# Designing a helical minibinder against archaeal ribosomal protein eL30

The site on eL30, a protein of the large ribosomal subunit, poses a problem of mixed chemistry. A short helical stretch and the adjoining loop present aromatic and aliphatic side chains among charged groups and exposed backbone. A binder has to cover the greasy parts without stranding polar atoms away from water.

Target sequence: MVPKKRSQSAMSSIDTSRKKIKEFDIDTNIKVAYKTGKIIYGKKQVLKELRQNPFKMLIIANNCPKELENQLNYYNSLMKNKLFIYKYKGSSWDLGLACAKPYMISVIGVIDSGDSDLLSLRAN

Starting binder: SIEEVEDLSRKILLFIEMFPKHLAEEIKNNPGITEEEIDERFEKTEDSLREMFYVLKQKVFDVLNQ

Predicted starting complex, target first:
Amino acid sequence: MVPKKRSQSAMSSIDTSRKKIKEFDIDTNIKVAYKTGKIIYGKKQVLKELRQNPFKMLIIANNCPKELENQLNYYNSLMKNKLFIYKYKGSSWDLGLACAKPYMISVIGVIDSGDSDLLSLRAN
Amino acid sequence: SIEEVEDLSRKILLFIEMFPKHLAEEIKNNPGITEEEIDERFEKTEDSLREMFYVLKQKVFDVLNQ
Repeated sequence: MVPKKRSQSAMSSIDTSRKKIKEFDIDTNIKVAYKTGKIIYGKKQVLKELRQNPFKMLIIANNCPKELENQLNYYNSLMKNKLFIYKYKGSSWDLGLACAKPYMISVIGVIDSGDSDLLSLRAN
Repeated sequence: SIEEVEDLSRKILLFIEMFPKHLAEEIKNNPGITEEEIDERFEKTEDSLREMFYVLKQKVFDVLNQ
């Protein structure tokens, strides 16, 4: 069907894909966000700030405790579900590493995405 | 799998390597830091490492039971 086209154009596609992957890599965008924007880390600080809700979005680890996820959804329901909550594919230690922290992080709050493309994860 | 064991082991080593740098930065940026706050920083990383070691042990058992 297109085996030769795939083989011969694979290097061009790979170059484009590598640029695309770097631009859409959530770990890289989290790094850009904490360097150029403002992120709040951990359930205590996020829950504390939710009363005033300064967040553009939340990111929760795949293994975020169900109780915490339920609390976040409850707060969101009080805000008529206007807060976007993204479920990160990695565990809390992967999210901690992405934030350059030497501990597990179950949730982060994005107050200012800075130069990152994190807000593109929001479907309008 | 052996790859999962190696991957988690590397993440554990990263946490251990990162912690003293992280603590030093927090002390530098917060000269009023208390002993209680320092204990909290140790406890967060200790709890994380304990969880990671528990999971690592389960992954090793999975490899042995193949």

All the complexes described here are computer models, and every binding outcome is a prediction drawn from them.

The helical stretch carries target Trp93, Asp94 and Leu97, and the loop runs from Ala100 through Lys101, Pro102 and Tyr103 to Met104. Residues numbered up to 66 are the binder's unless stated otherwise, and higher numbers are the target's. Each mutant is built on and compared with the incumbent, the best design so far. Its mutations carry forward only if it becomes the incumbent.

## 1. Glu40Lys + Ser48Lys

Both mutations put lysine on the binder's second helix. Glu40 has no steady target contact, while Ser48 lies against Tyr103 and Met104 and hydrogen-bonds to the Met104 backbone. The predicted grip on the target loosens sharply, and no reliable pose emerges. Lysine may be too long for the serine's niche, though the two changes cannot be separated.

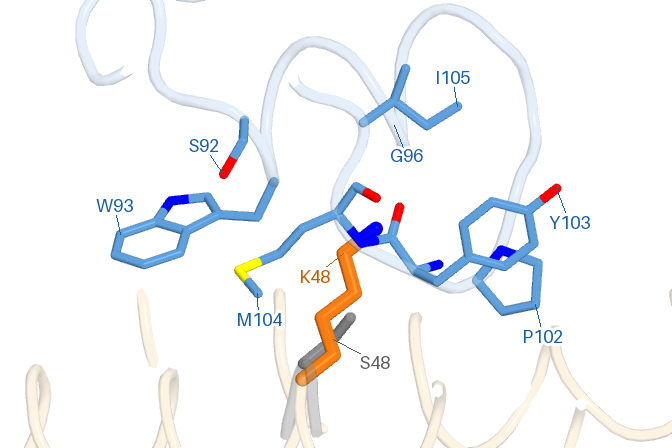
Ser48Lys laid onto the earlier pose near Trp93, Tyr103 and Met104, with the old side chain gray, the new one orange and target residues blue. Dashes in these pictures mark polar contacts in a single prediction; some don't hold up in repeat predictions, and the text doesn't count them.

## 2. Glu40Pro + Glu51Lys + Met52Leu

Glu40 is clear of the target, Glu51 rests on Met104, and Met52 rests on Trp93. Introducing these mutations greatly decreases predicted affinity and leaves the binding mode uncertain. Proline could disrupt the second helix, and either of the other changes could upset the packing.

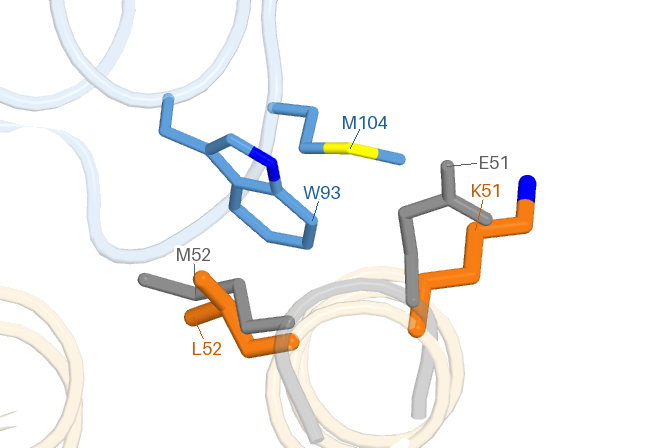
Met52Leu and Glu51Lys beside target Trp93 and Met104.

## 3. Met18Tyr + Ser48Phe

Aromatic rings replace Ser48 and Met18, a first-helix residue that spans Leu97, Ala100, Lys101 and Pro102. In this mutant, the modelled interaction is much weaker, with no dependable placement. Crowding is plausible, especially where phenylalanine replaces a small hydrogen-bonding residue.

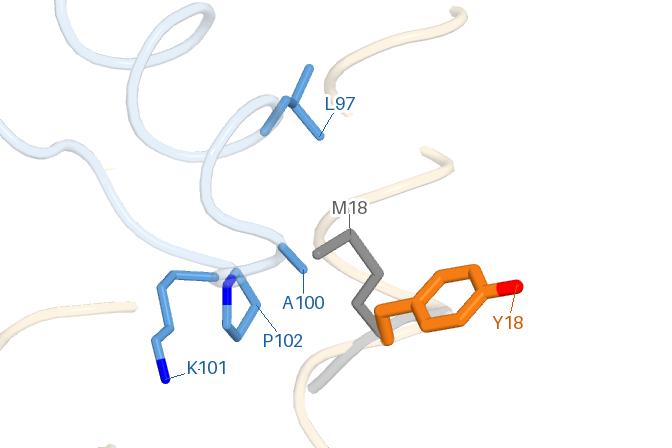
Met18Tyr laid onto the earlier pose beside Leu97, Ala100, Lys101 and Pro102.

## 4. Lys44Glu + Met52Leu

This pair reverses the charge of Lys44, which lies along Tyr103, and puts a branched side chain in place of Met52 at Trp93. The computed grip slackens greatly, and the model finds no convincing pose. Leu52 is shared with mutant 2, making it a suspect, but Glu44 could also be responsible.

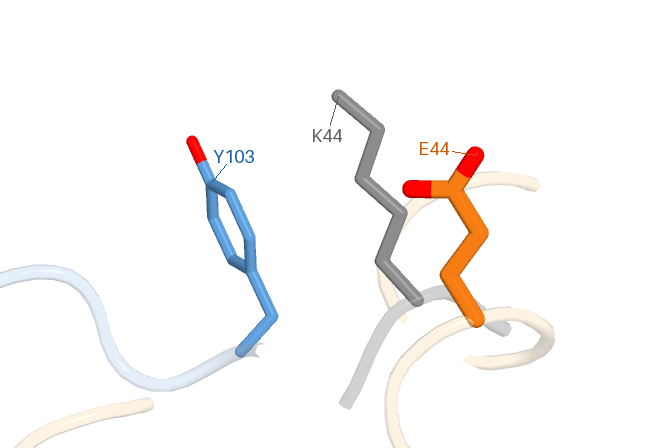
Lys44Glu laid onto the earlier pose beside Tyr103.

## 5. Lys44Met + Lys57Arg

Lys44 contacts Tyr103, whereas Lys57 has no lasting partner on the target. Introducing the pair increases predicted affinity, and this mutant becomes the incumbent. Met44 keeps the Tyr103 contact, and Arg57 stays off the interface. An uncharged chain may suit the ring, but neither mutation is tested alone.

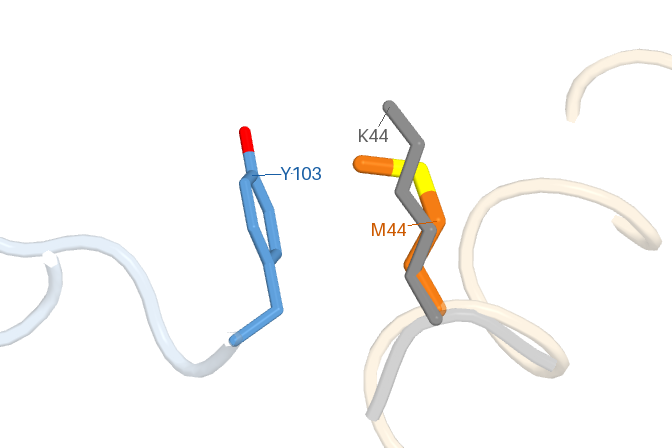
Lys44Met beside target Tyr103.

## 6. Lys11Val

Lys11, on the first helix, forms a salt bridge with Asp94 and leans on Leu97. In the Lys11Val mutant, the predicted interaction weakens. Valine makes no steady contact and the pose shifts: Leu8 and Phe15 leave Trp93, and Leu14 leaves Leu97. Phe19 gains Tyr103, Glu36 pairs with the target's Lys48, and Glu37 meets the target's Gln45, but these do not compensate. Lysine's charge and reach probably hold this end in register.

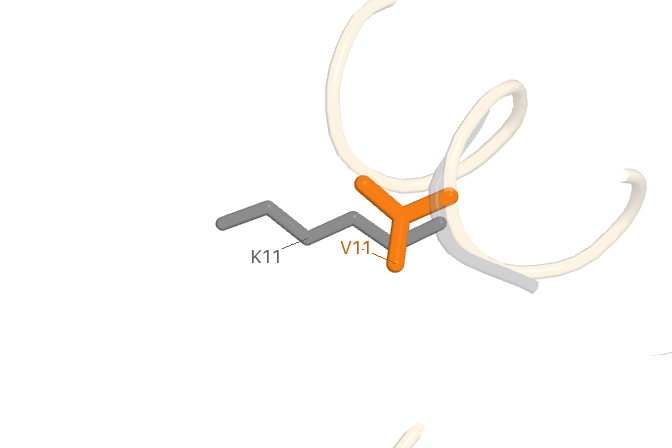
Lys11Val, with the old binder laid onto the new pose and no target residue close enough to be drawn.

## 7. Glu51Tyr

Glu51 touches only Met104. With tyrosine in its place, the predicted grip tightens, giving a new incumbent. Tyr51 reaches both Trp93 and Met104, although His22 loses a contact with Lys101. The ring likely covers these two hydrophobic side chains better than a carboxylate can.

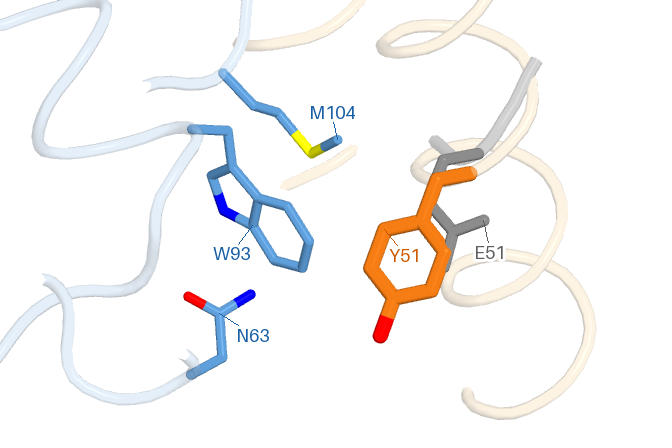
Glu51Tyr with target Trp93, Met104 and Asn63.

## 8. His22Phe + Glu43Arg + Asp62Glu

His22, on the first helix, sits against Pro102, while Glu43 and Asp62 make no steady target contact. Introducing all three mutations raises computed affinity, and they pass into the incumbent. Phe22 packs against Tyr103 as well as Pro102, whereas Arg43 and Glu62 remain off the interface. The added nonpolar contact is the likeliest explanation, though this mutant does not isolate it.

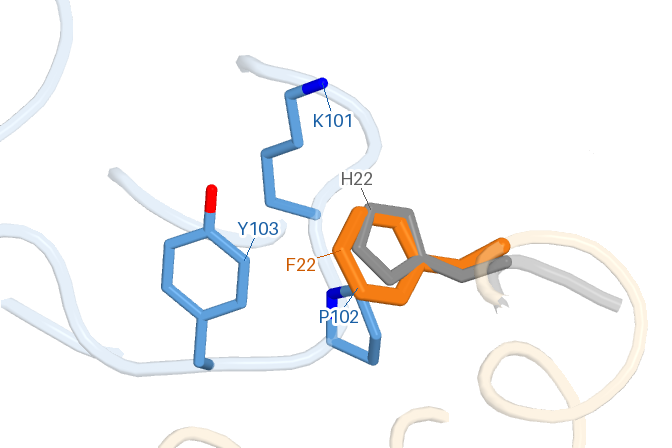
His22Phe beside Lys101, Pro102 and Tyr103.

## 9. Met18Tyr + Thr45Leu

Met18 bridges the target's helix and loop, and Thr45, on the second helix, hydrogen-bonds to the Pro102 backbone. In this mutant, the modelled interaction is weaker. Tyr18 touches Ala100 and Pro102 and bonds to the Ala100 backbone, but gives up Leu97 and Lys101. Leu45 only grazes Pro102 and Tyr103 and has no hydroxyl to offer. Either loss could outweigh the new hydrogen bond.

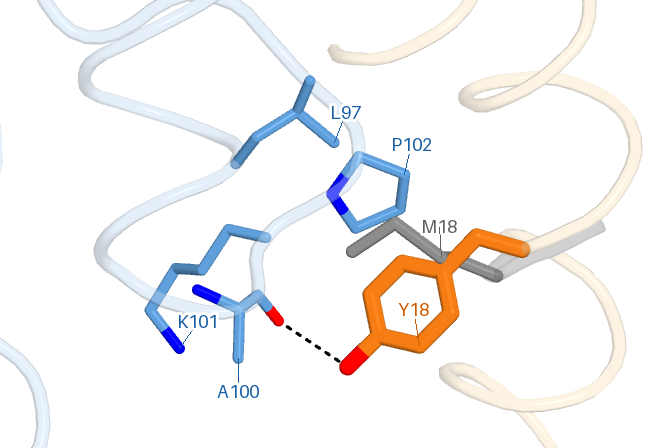
Met18Tyr beside Leu97, Ala100, Lys101 and Pro102.

## 10. Phe22Leu

Phe22 covers Pro102 and Tyr103. Altering it to leucine greatly loosens the predicted grip. Leu22 touches Lys101 and Pro102 but misses Tyr103, as histidine did. Hydrophobicity alone therefore seems insufficient, and the size and flat face of the phenyl ring probably matter.

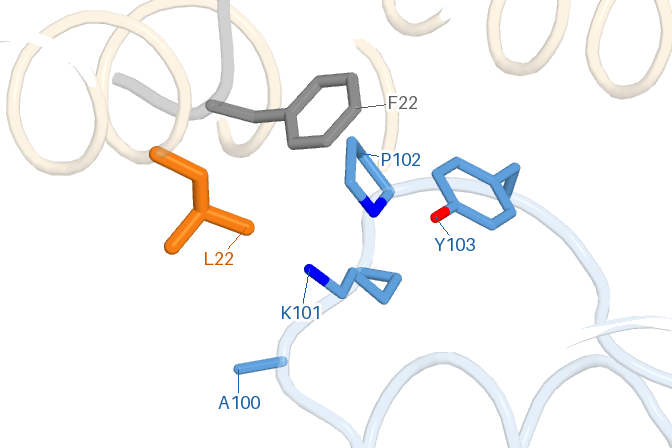
Phe22Leu beside Ala100, Lys101, Pro102 and Tyr103.

## 11. Phe15Met + Met44Lys

Phe15, on the first helix, sits centrally among Trp93, Leu97, Pro102 and Tyr103, and Met44 contacts Tyr103. Introducing this pair leaves predicted affinity about the same, so the incumbent stands. Met15 keeps all of those contacts except Trp93, and Lys44 still lies on Tyr103. Both swaps appear tolerable unless their effects cancel, which tempers any credit given to Met44 in mutant 5.

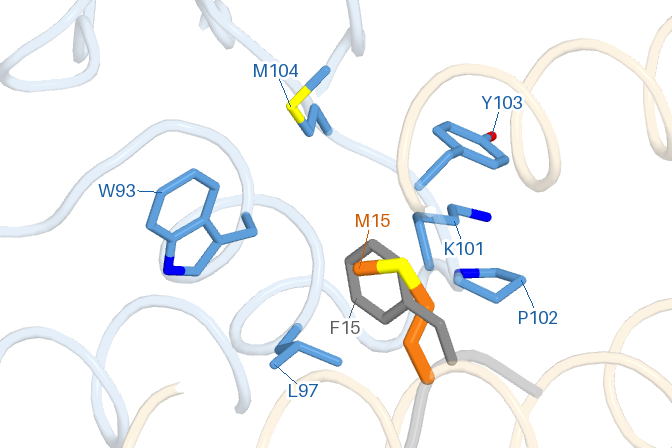
Phe15Met among Trp93, Leu97, Pro102 and Tyr103.

## 12. Phe15Met + Phe19Leu

Two rings are replaced: the central Phe15, and Phe19, which rests on Pro102 one turn along. In this mutant, the computed interaction is far weaker. Met15 now misses Leu97, Leu19 still touches Pro102, and Thr45 gains packing there. These modest changes hardly explain the drop. Since Met15 is tolerated in mutant 11, losing the Phe19 ring, or both rings together, is the likelier cause.

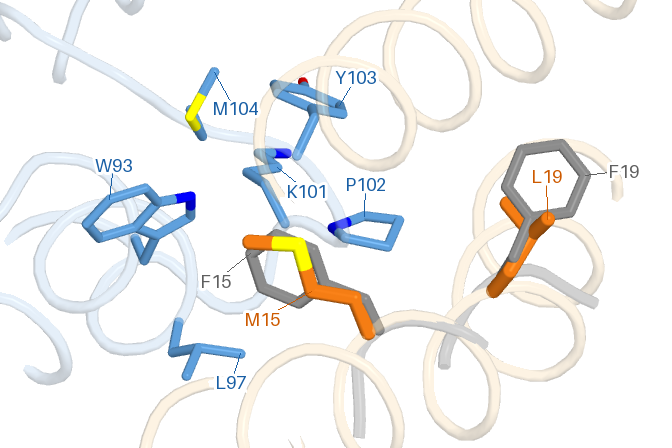
Phe15Met and Phe19Leu with Trp93, Leu97, Pro102 and Tyr103.

## 13. Lys11Trp + Leu14Asp

Lys11 pairs with Asp94, and both it and Leu14 contact Leu97. With tryptophan and aspartate in their places, the predicted grip is much looser and no trustworthy pose is found. Removing the salt bridge and setting a carboxylate beside a hydrophobic residue could both contribute.

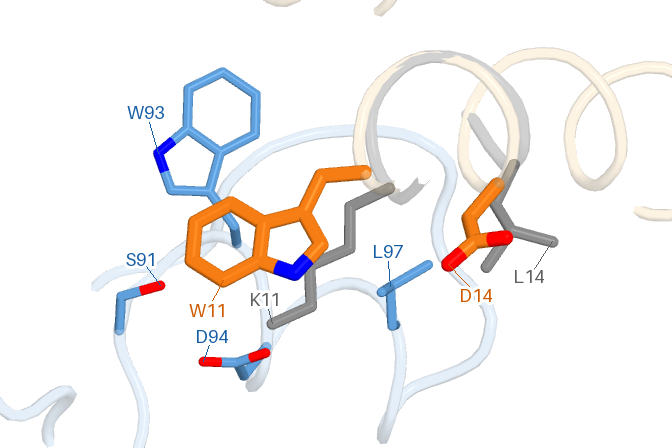
Lys11Trp and Leu14Asp near Trp93, Asp94 and Leu97.

## 14. Met52Glu

Met52 lies against Trp93. Introducing glutamate greatly decreases predicted affinity. Glu52 still touches Trp93 and even hydrogen-bonds to it, but Leu8 and Tyr51 lose that tryptophan, and Lys11 loses its packing on Leu97. The bond apparently cannot pay for placing a charge in this hydrophobic cluster.

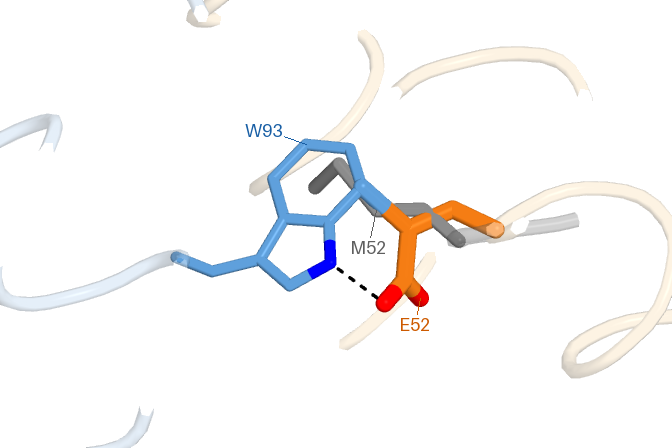
Met52Glu beside target Trp93.

## 15. Lys11Gln + Met44Gly + Thr45Asp

The old residues supply the Asp94 salt bridge, packing on Leu97 and Tyr103, and the hydrogen bond to the Pro102 backbone. In this mutant, the modelled interaction weakens severely, and the placement is unreliable. Glutamine lacks the charge, glycine lacks a side chain, and aspartate is a poor partner for a backbone carbonyl. Any of these could be responsible.

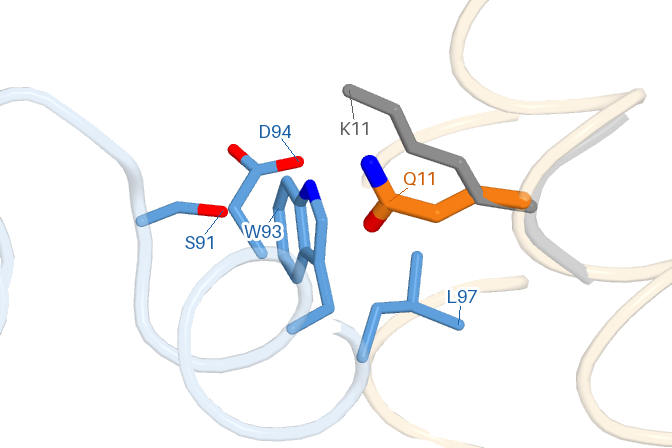
Lys11Gln laid onto the earlier pose near Trp93, Asp94 and Leu97.

## 16. Met18Phe

Met18 contacts Leu97 and the loop from Ala100 to Pro102. Changing it to phenylalanine loosens the predicted grip. Phe18 keeps Leu97, Ala100 and Pro102 but loses Lys101, as Tyr18 does in mutant 9. A flexible chain seems to follow this surface better than a rigid ring.

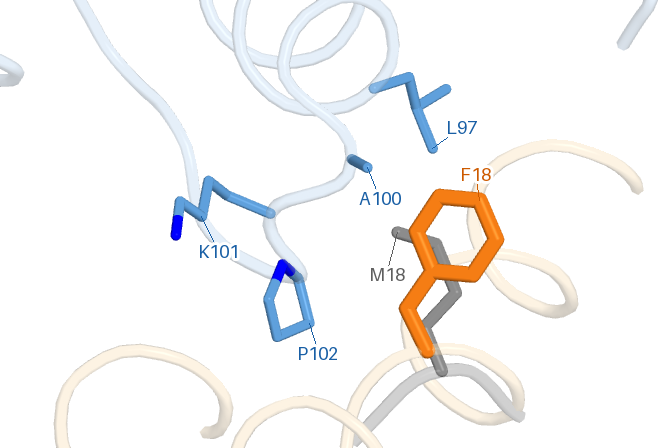
Met18Phe beside Leu97, Ala100, Lys101 and Pro102.

## 17. Phe15Ser + Phe19Val + Ser48Arg

Phe15 and Phe19 both cover Pro102, with Phe15 also reaching Trp93, Leu97 and Tyr103, while Ser48 bonds to the Met104 backbone. Introducing these mutations sharply lowers computed affinity, and no credible pose remains. They probably hollow out the center of the interface while overfilling position 48.

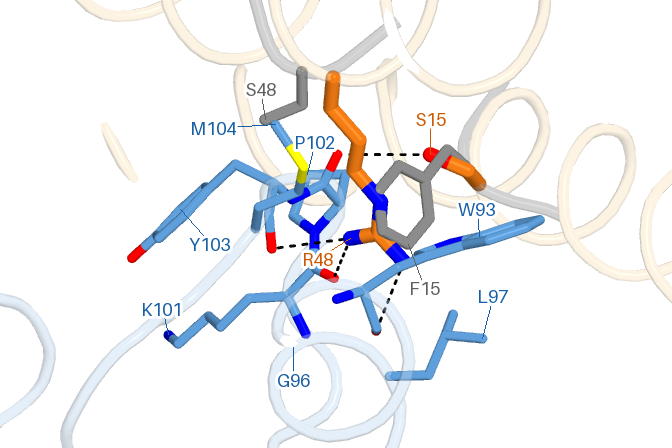
Ser48Arg and Phe15Ser near Trp93, Leu97, Pro102, Tyr103 and Met104.

## 18. Phe15Met + Tyr51Glu

Phe15 spans the target's helix and loop, and Tyr51 links Trp93 with Met104. In this mutant, the predicted interaction is much weaker. Met15 retains the phenylalanine's partners, but Glu51 touches only Met104. Read alongside mutants 7 and 11, this points mainly to the missing tyrosine.

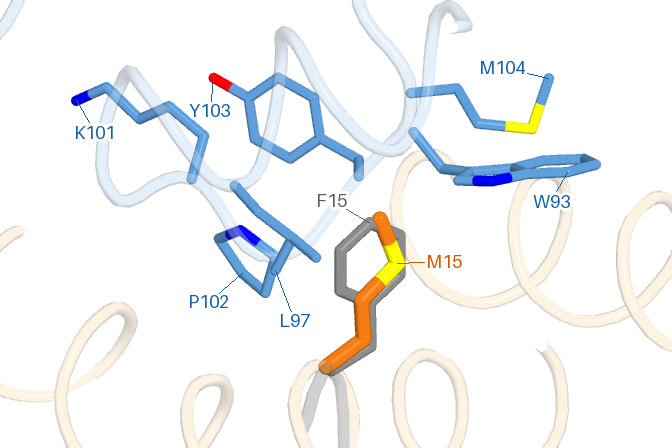
Phe15Met among Trp93, Leu97, Pro102, Tyr103 and Met104.

## 19. Phe15Trp

A larger ring replaces Phe15 amid Trp93, Leu97, Pro102 and Tyr103. The predicted grip loosens greatly. Trp15 keeps those partners and hydrogen-bonds to the Pro102 backbone, while Glu26 gains a salt bridge with Lys101 and Leu14 loses Leu97. The contacts do not readily explain so large a decline, although the bulkier indole may strain the fit.

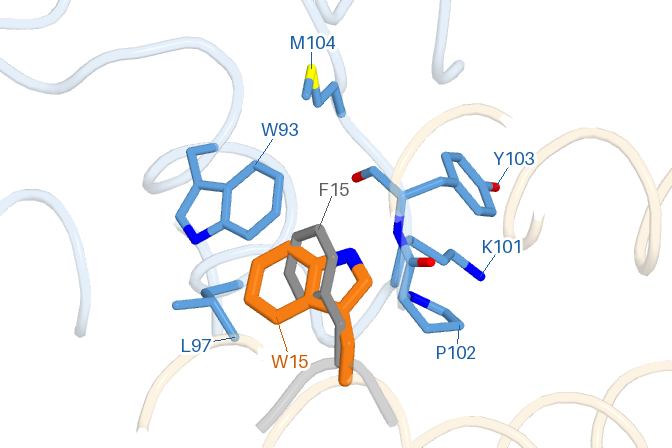
Phe15Trp among Trp93, Leu97, Pro102 and Tyr103.

## What this target wants

The best design is mutant 8, which carries His22Phe, Glu43Arg, Lys44Met, Glu51Tyr, Lys57Arg and Asp62Glu. It is predicted to bind far better than the starting design, and its interface is modelled with confidence.

Final binder: SIEEVEDLSRKILLFIEMFPKFLAEEIKNNPGITEEEIDERFRMTEDSLRYMFYVLRQKVFEVLNQ

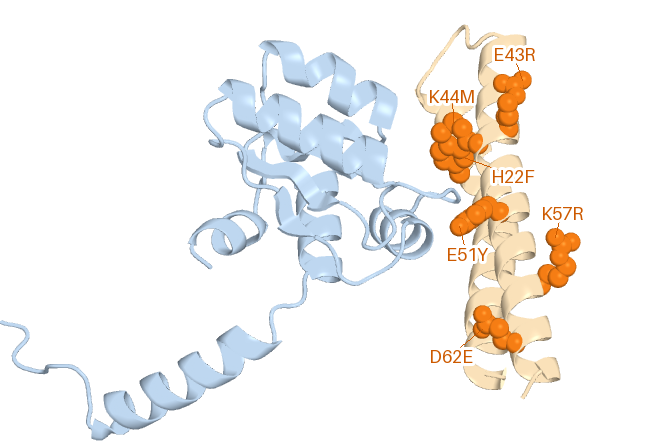
The whole final complex, with the target pale blue, the binder pale orange and side chains that differ from the start shown as orange spheres.

The predictions favor a close-fitting hydrophobic face over Trp93, Leu97 and the Pro102 to Met104 loop. Binder Phe15 occupies the center, where methionine can be tolerated but tryptophan is too costly. Flexible Met18 follows the turn from helix to loop, Phe19 and Phe22 cover Pro102, and Phe22 extends to Tyr103. Tyr51 joins Trp93 to Met104, with Leu8, Met52 and Val55 also surrounding the tryptophan and Leu14 on Leu97. Position 44 appears to accept either methionine or lysine along Tyr103.

The models also favor keeping the polar anchors: Lys11 for Asp94, and the small hydroxyl residues Thr45 and Ser48 for the loop backbone. The evidence for those two comes only from combined mutations.

The predictions argue against bulk at 48, rings at 18, leucine at 22, and carboxylates at 51 or 52 in the cluster around Trp93. They also discourage trading nonpolar fit for an extra hydrogen bond, since the mutants that gain one at 15, 18 or 52 all have lower predicted affinity.